Interviewer: The target is a YCII-related domain-containing protein from Eubacteriales: MQFIVKAYDGAGMLDKRMEVRPRHLEGMSKLGDHIICAGGLLDDEGKMKGSALILDFDSRKELDDYLANEPYVLEKVWEKIEVDNINVVIANGINK

The starting binder is a nanobody: EVQLVESGGGLVQAGGSLRLSCVASGIITDDHELAWYRQPPGNERDWVATIDGESTYYADSVKGRFTVSRDNAKNTLYLQMNSLEPEDTATYYCWDPEYLIWGQGTLVTVSS

How does it sit on the target?

Designer: The structures and binding outcomes here are all computational predictions, and none has been measured. Numbering runs sequentially along each chain, without an antibody scheme.

The nanobody lies against a helical stretch, largely through its framework. Its W47 rests on target D15 and M18, its Y37 hydrogen-bonds to the M18 backbone, and its Y37 and W102 meet target P22. In CDR1, E33 forms a salt bridge with target R21. In CDR3, W95 covers target R21, P22 and L25, while L100 leans on that same leucine. Binder D60 makes a backbone hydrogen bond with target D15, although their negative charges lie close, and binder E44 and D46 similarly crowd target E19.

Interviewer: With that design as the incumbent, what does L100V do?

Designer: Predicted affinity falls. The shorter valine gives up target L25 and meets E26 instead, while binder Y57 picks up target K47. Trading a hydrophobic partner for a charged one probably suits this CDR3 position poorly.

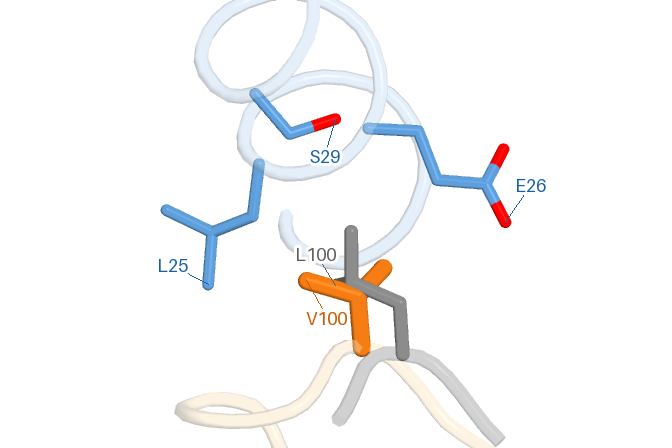
L100V beside target L25, E26 and S29, with the old side chain gray, the new one orange and target residues blue. Here and below, any dashes link polar atoms that lie close in one sampled model; the text follows the consensus of the predictions, so the two can differ.

Interviewer: What about E33F, in CDR1?

Designer: It brings a large predicted loss. Phenylalanine cannot replace the salt bridge to target R21, and the nanobody no longer has a reliable placement. That suggests the charge pair helps anchor it.

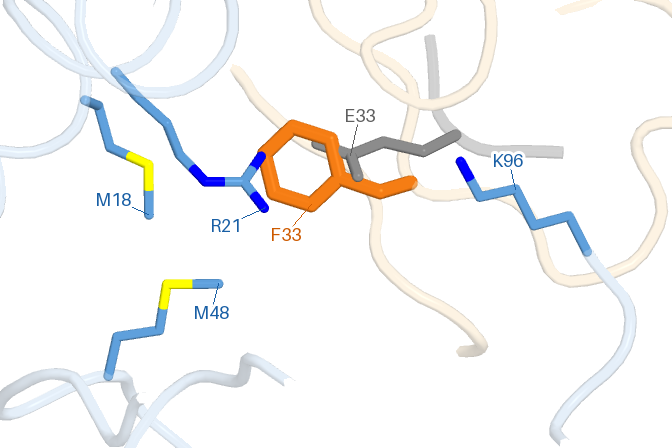
E33F with target M18, R21, M48 and K96.

Interviewer: How does D52Y/P97R fare?

Designer: The pair is predicted to be tolerated, with no real gain, so the incumbent stays. In CDR2, tyrosine brushes target K96 where aspartate had no steady partner. Proline only grazed target R21 and L25; arginine packs against L25 but puts a positive charge near R21. Binder D31 gains target K96, and binder W95 loses R21. These effects may cancel.

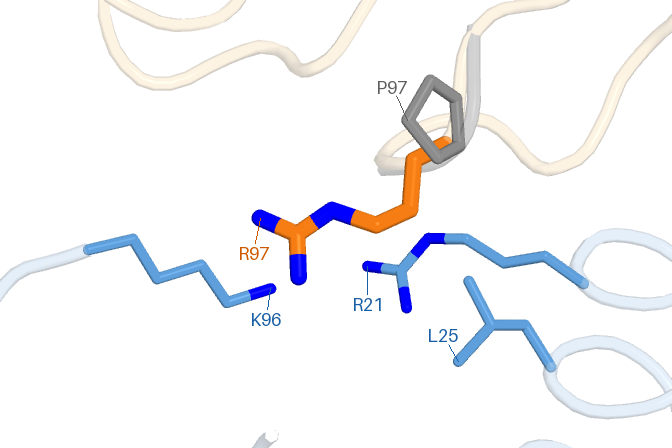
P97R with target R21, L25 and K96.

Interviewer: And T50V/D52L, both in CDR2?

Designer: Predicted affinity is about level, and neither substitution is kept. Valine settles against target M18, which threonine only skimmed, and binder Y57 meets target K47. Position 52 still lacks a steady partner. The extra packing apparently adds little.

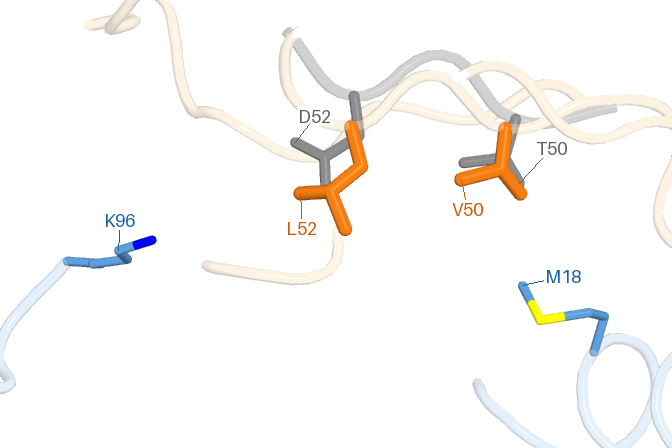
T50V/D52L with target M18 and K96.

Interviewer: What happens with P97F/L100S?

Designer: The design is far less likely to bind, by the model, and its placement is uncertain. Serine removes the hydrophobic side chain that met target L25, while replacing proline, which lay lightly against R21 and L25, may loosen CDR3. Either could be responsible.

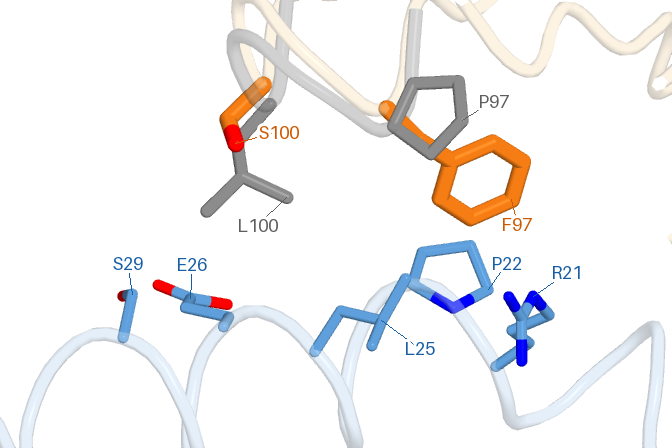
P97F/L100S with target R21, P22, L25, E26 and S29.

Interviewer: And P97D/L100Y at the same positions?

Designer: This also ranks far lower in the predictions. Aspartate near target R21 might look complementary, and tyrosine offers a ring for L25, but no dependable arrangement emerges, so there are no new contacts to explain the result.

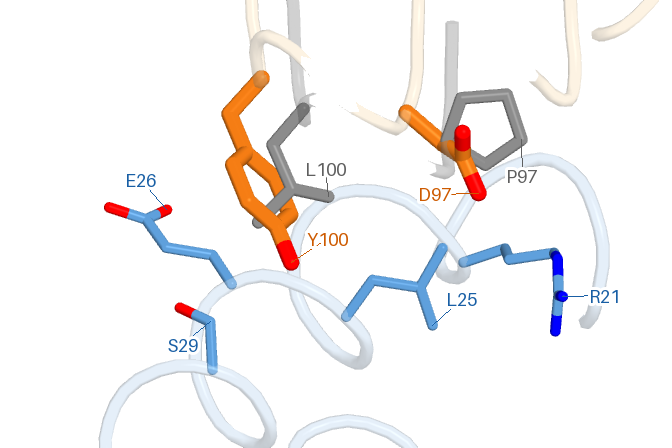
P97D/L100Y with target R21, L25, E26 and S29.

Interviewer: What does E33R do?

Designer: It is predicted to be severely damaging. The acid that paired with target R21 becomes a positive side chain, plausibly turning attraction into repulsion, and the model cannot place the binder with confidence.

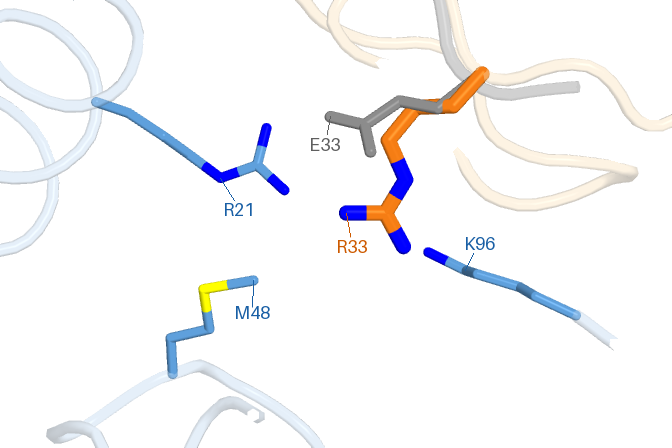
E33R overlaid on the earlier design's pose, with target R21, M48 and K96.

Interviewer: How about T50K/P97T?

Designer: Predicted affinity drops steeply. The original residues made only glancing contacts, T50 with target M18 and P97 with target R21 and L25. A charge beside methionine or a more flexible CDR3 could be costly, but the complex is too uncertain to say.

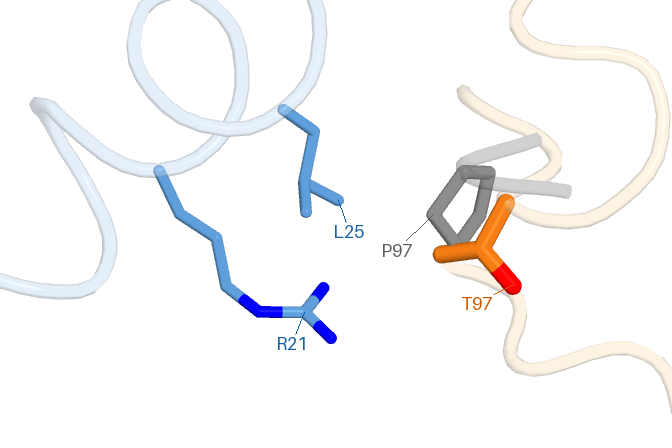
P97T overlaid on the earlier design's pose, with target R21 and L25.

Interviewer: What comes of E33L/A59L?

Designer: A large predicted loss, with no settled binding position. Leucine cannot form the salt bridge to target R21, which may be explanation enough. However, binder A59 sat at the edge of target D15, and added bulk there could contribute.

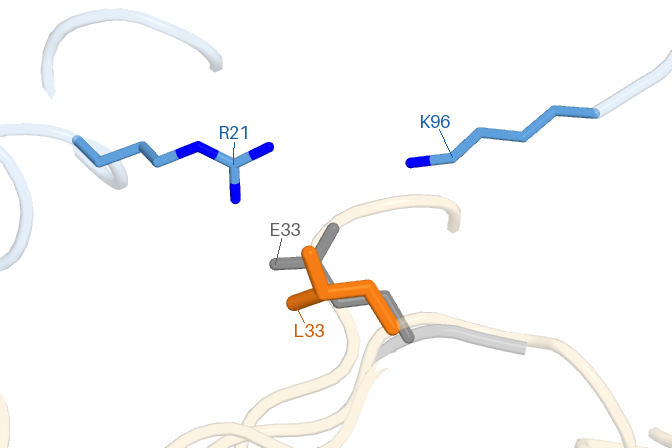
E33L superimposed on the earlier design's pose, with target R21 and K96.

Interviewer: And E33I alone?

Designer: By the model, it is much less likely to bind. The pairing with target R21 is gone and no convincing complex replaces it. An aliphatic side chain seems no better a substitute for the acid than an aromatic one.

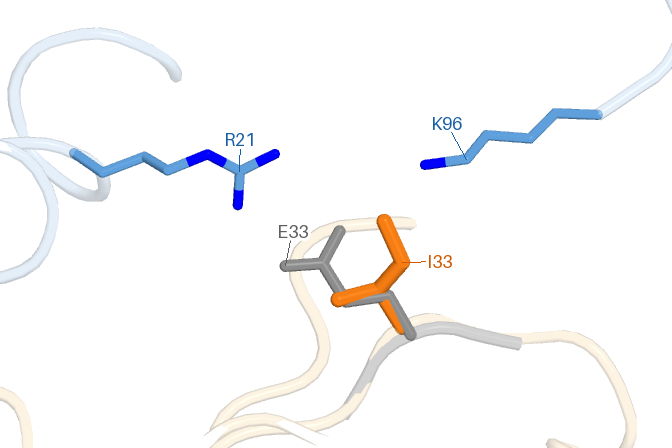
E33I laid over the earlier design's pose, with target R21 and K96.

Interviewer: What about E33D/L100W?

Designer: Predicted affinity falls sharply, and the binder's position is unresolved. Aspartate keeps the charge but is one carbon shorter, so it may not reach target R21. Tryptophan may also be too bulky where leucine met target L25. This trial cannot separate the two.

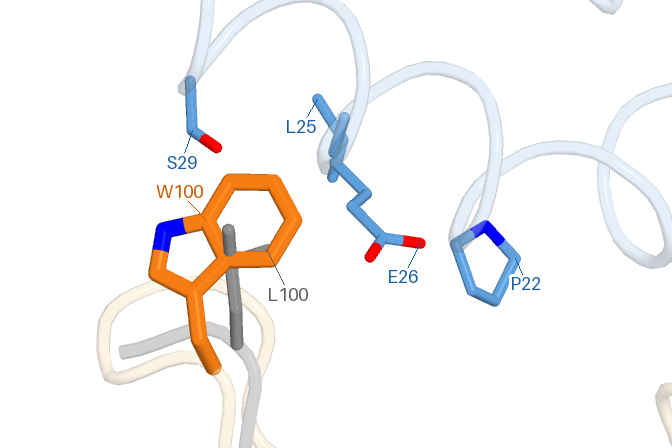
L100W with target P22, L25, E26 and S29.

Interviewer: How does D52N/L100F compare?

Designer: It ranks lower in the predictions. Phenylalanine retains target L25 and extends to E26 and S29, binder Y57 gains target K47, and position 52 remains unengaged. The contacts don't explain the loss, but they show that touching more of the target need not help.

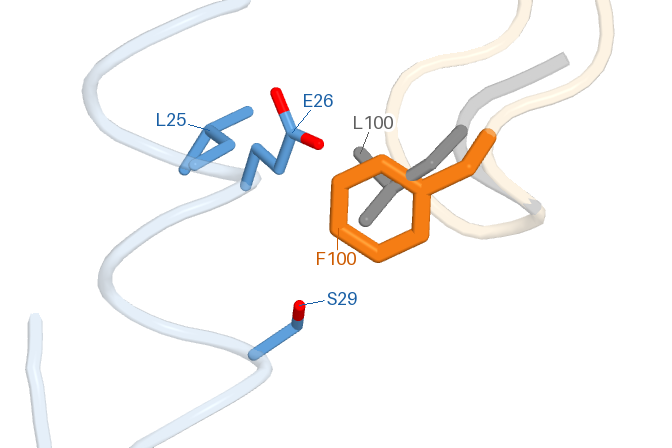
L100F with target L25, E26 and S29.

Interviewer: What does E33W/W95D do?

Designer: The pair is predicted to be very damaging, leaving no trustworthy placement. It removes both the salt bridge to target R21 and the ring that covered R21, P22 and L25. An acid at binder position 95 evidently does not compensate.

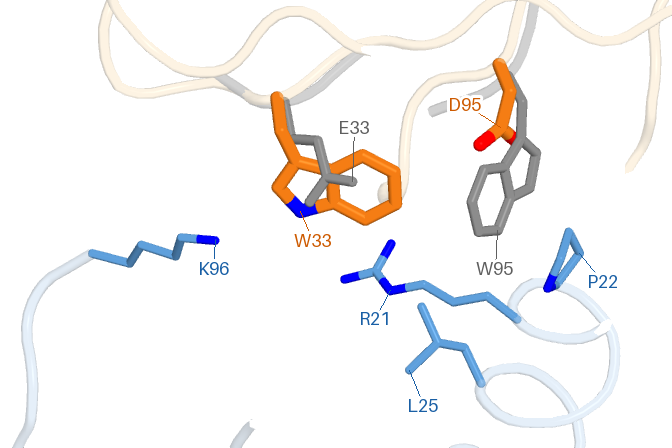
E33W/W95D overlaid on the earlier design's pose, with target R21, P22, L25 and K96.

Interviewer: And D31G/D52M?

Designer: That is a predicted gain, and it replaces the starting design as the incumbent. Methionine reaches target M48, where aspartate had no steady contact. Binder Y57 now lies against target K47 and hydrogen-bonds to the backbone of target G46. CDR2 thus engages a loop beside the helical site, which plausibly helps. Position 31 has no steady contact before or after, but glycine could alter CDR1's shape, so neither substitution gets sole credit.

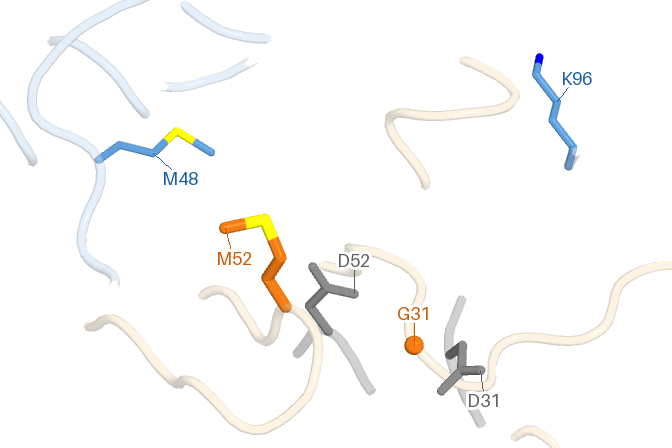
D31G/D52M with target M48 and K96.

Interviewer: On that background, what about Y57A/P97V?

Designer: Predicted affinity falls a long way. Alanine loses both the hydrogen bond to target G46 and the packing against K47. Valine grazes target R21 and L25, much as proline grazed L25. The missing tyrosine looks the likelier cause, though it is not isolated here.

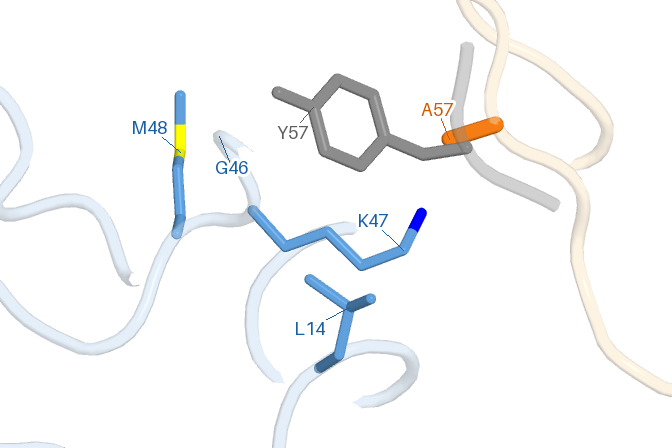
Y57A with target L14, G46, K47 and M48.

Interviewer: And Y57K by itself?

Designer: It too gives a large predicted loss, and the model finds no secure fit. Lysine removes the side chain that engaged target G46 and K47, and may repel K47 as well. Together, the two trials suggest that the tyrosine matters at this loop.

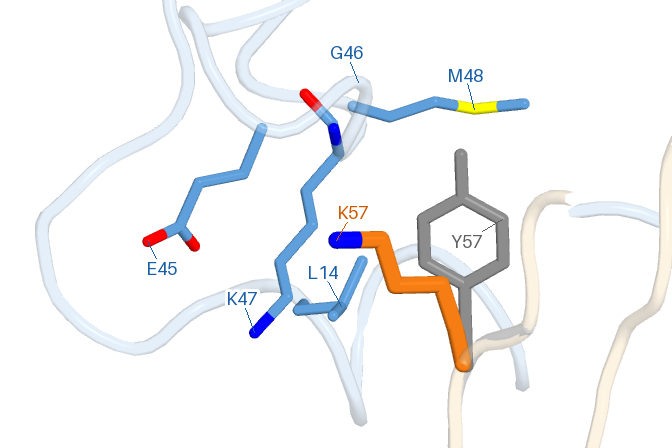
Y57K overlaid on the earlier design's pose, with target L14, E45, G46, K47 and M48.

Interviewer: What does S55I do in CDR2?

Designer: Predicted affinity rises, and the substitution joins the incumbent. Serine had no steady partner, whereas isoleucine lightly touches target E45 and G46, and binder Y57 adds packing against target L14. Since isoleucine's own contacts are faint, the benefit may be indirect, through better seating of CDR2.

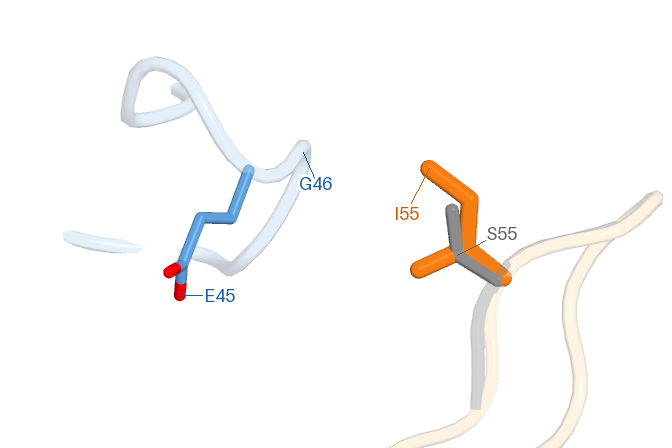
S55I with target E45 and G46.

Interviewer: How does T56Y/W95Y fare?

Designer: It is predicted to be tolerated but brings no advantage, so it is not carried forward. Position 56 only skims target K47 with either residue. At 95, the smaller ring keeps target P22 and lets go of R21 and L25. Those contacts may be dispensable, unless T56Y offsets their loss.

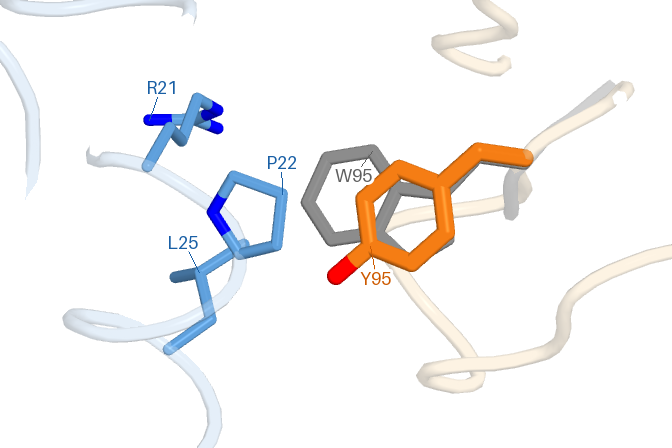
W95Y with target R21, P22 and L25.

Interviewer: Which design is best overall?

Designer: The one carrying D31G/D52M/S55I: EVQLVESGGGLVQAGGSLRLSCVASGIITDGHELAWYRQPPGNERDWVATIMGEITYYADSVKGRFTVSRDNAKNTLYLQMNSLEPEDTATYYCWDPEYLIWGQGTLVTVSS

It ranks far higher than the start in the predictions, with moderate confidence in its interface. The main helical contacts remain, binder T50 now rests on target M18, and Y57 engages target L14, G46 and K47. The contact between binder M52 and target M48 is not among the steady ones in this model.

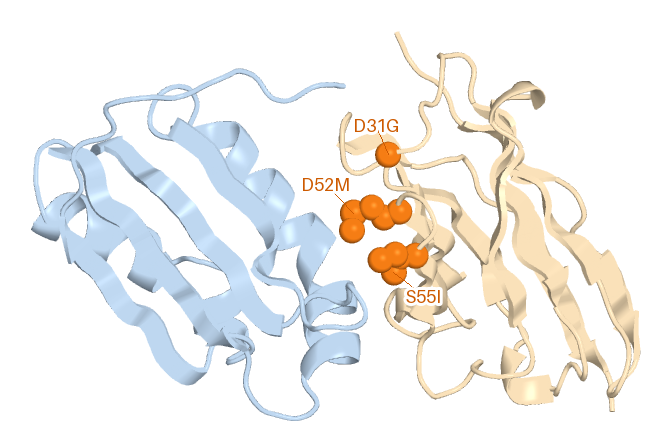
The whole final complex, target pale blue and binder pale orange, with the side chains changed by D31G/D52M/S55I as orange spheres.

Interviewer: What does this target want from a binder?

Designer: The predictions favor glutamate at binder position 33, facing target R21, and aromatic cover for the helical surface around target M18 and P22. Binder Y37, W47, W95 and W102 supply that cover, though only 95 is varied here, and tyrosine appears acceptable there. Leucine at 100 seems to suit target L25, as every design with a smaller or larger residue there ranks lower. Toward the target's E45 to M48 loop, the predictions favor tyrosine at binder position 57, supported by isoleucine at 55 and the combination of G31 and M52.

They argue against neutralizing or reversing the charge at 33, stripping the ring from 57, or adding bulk merely to touch more surface. Replacing binder P97 brings no predicted gain either, although it only ever changes alongside another substitution.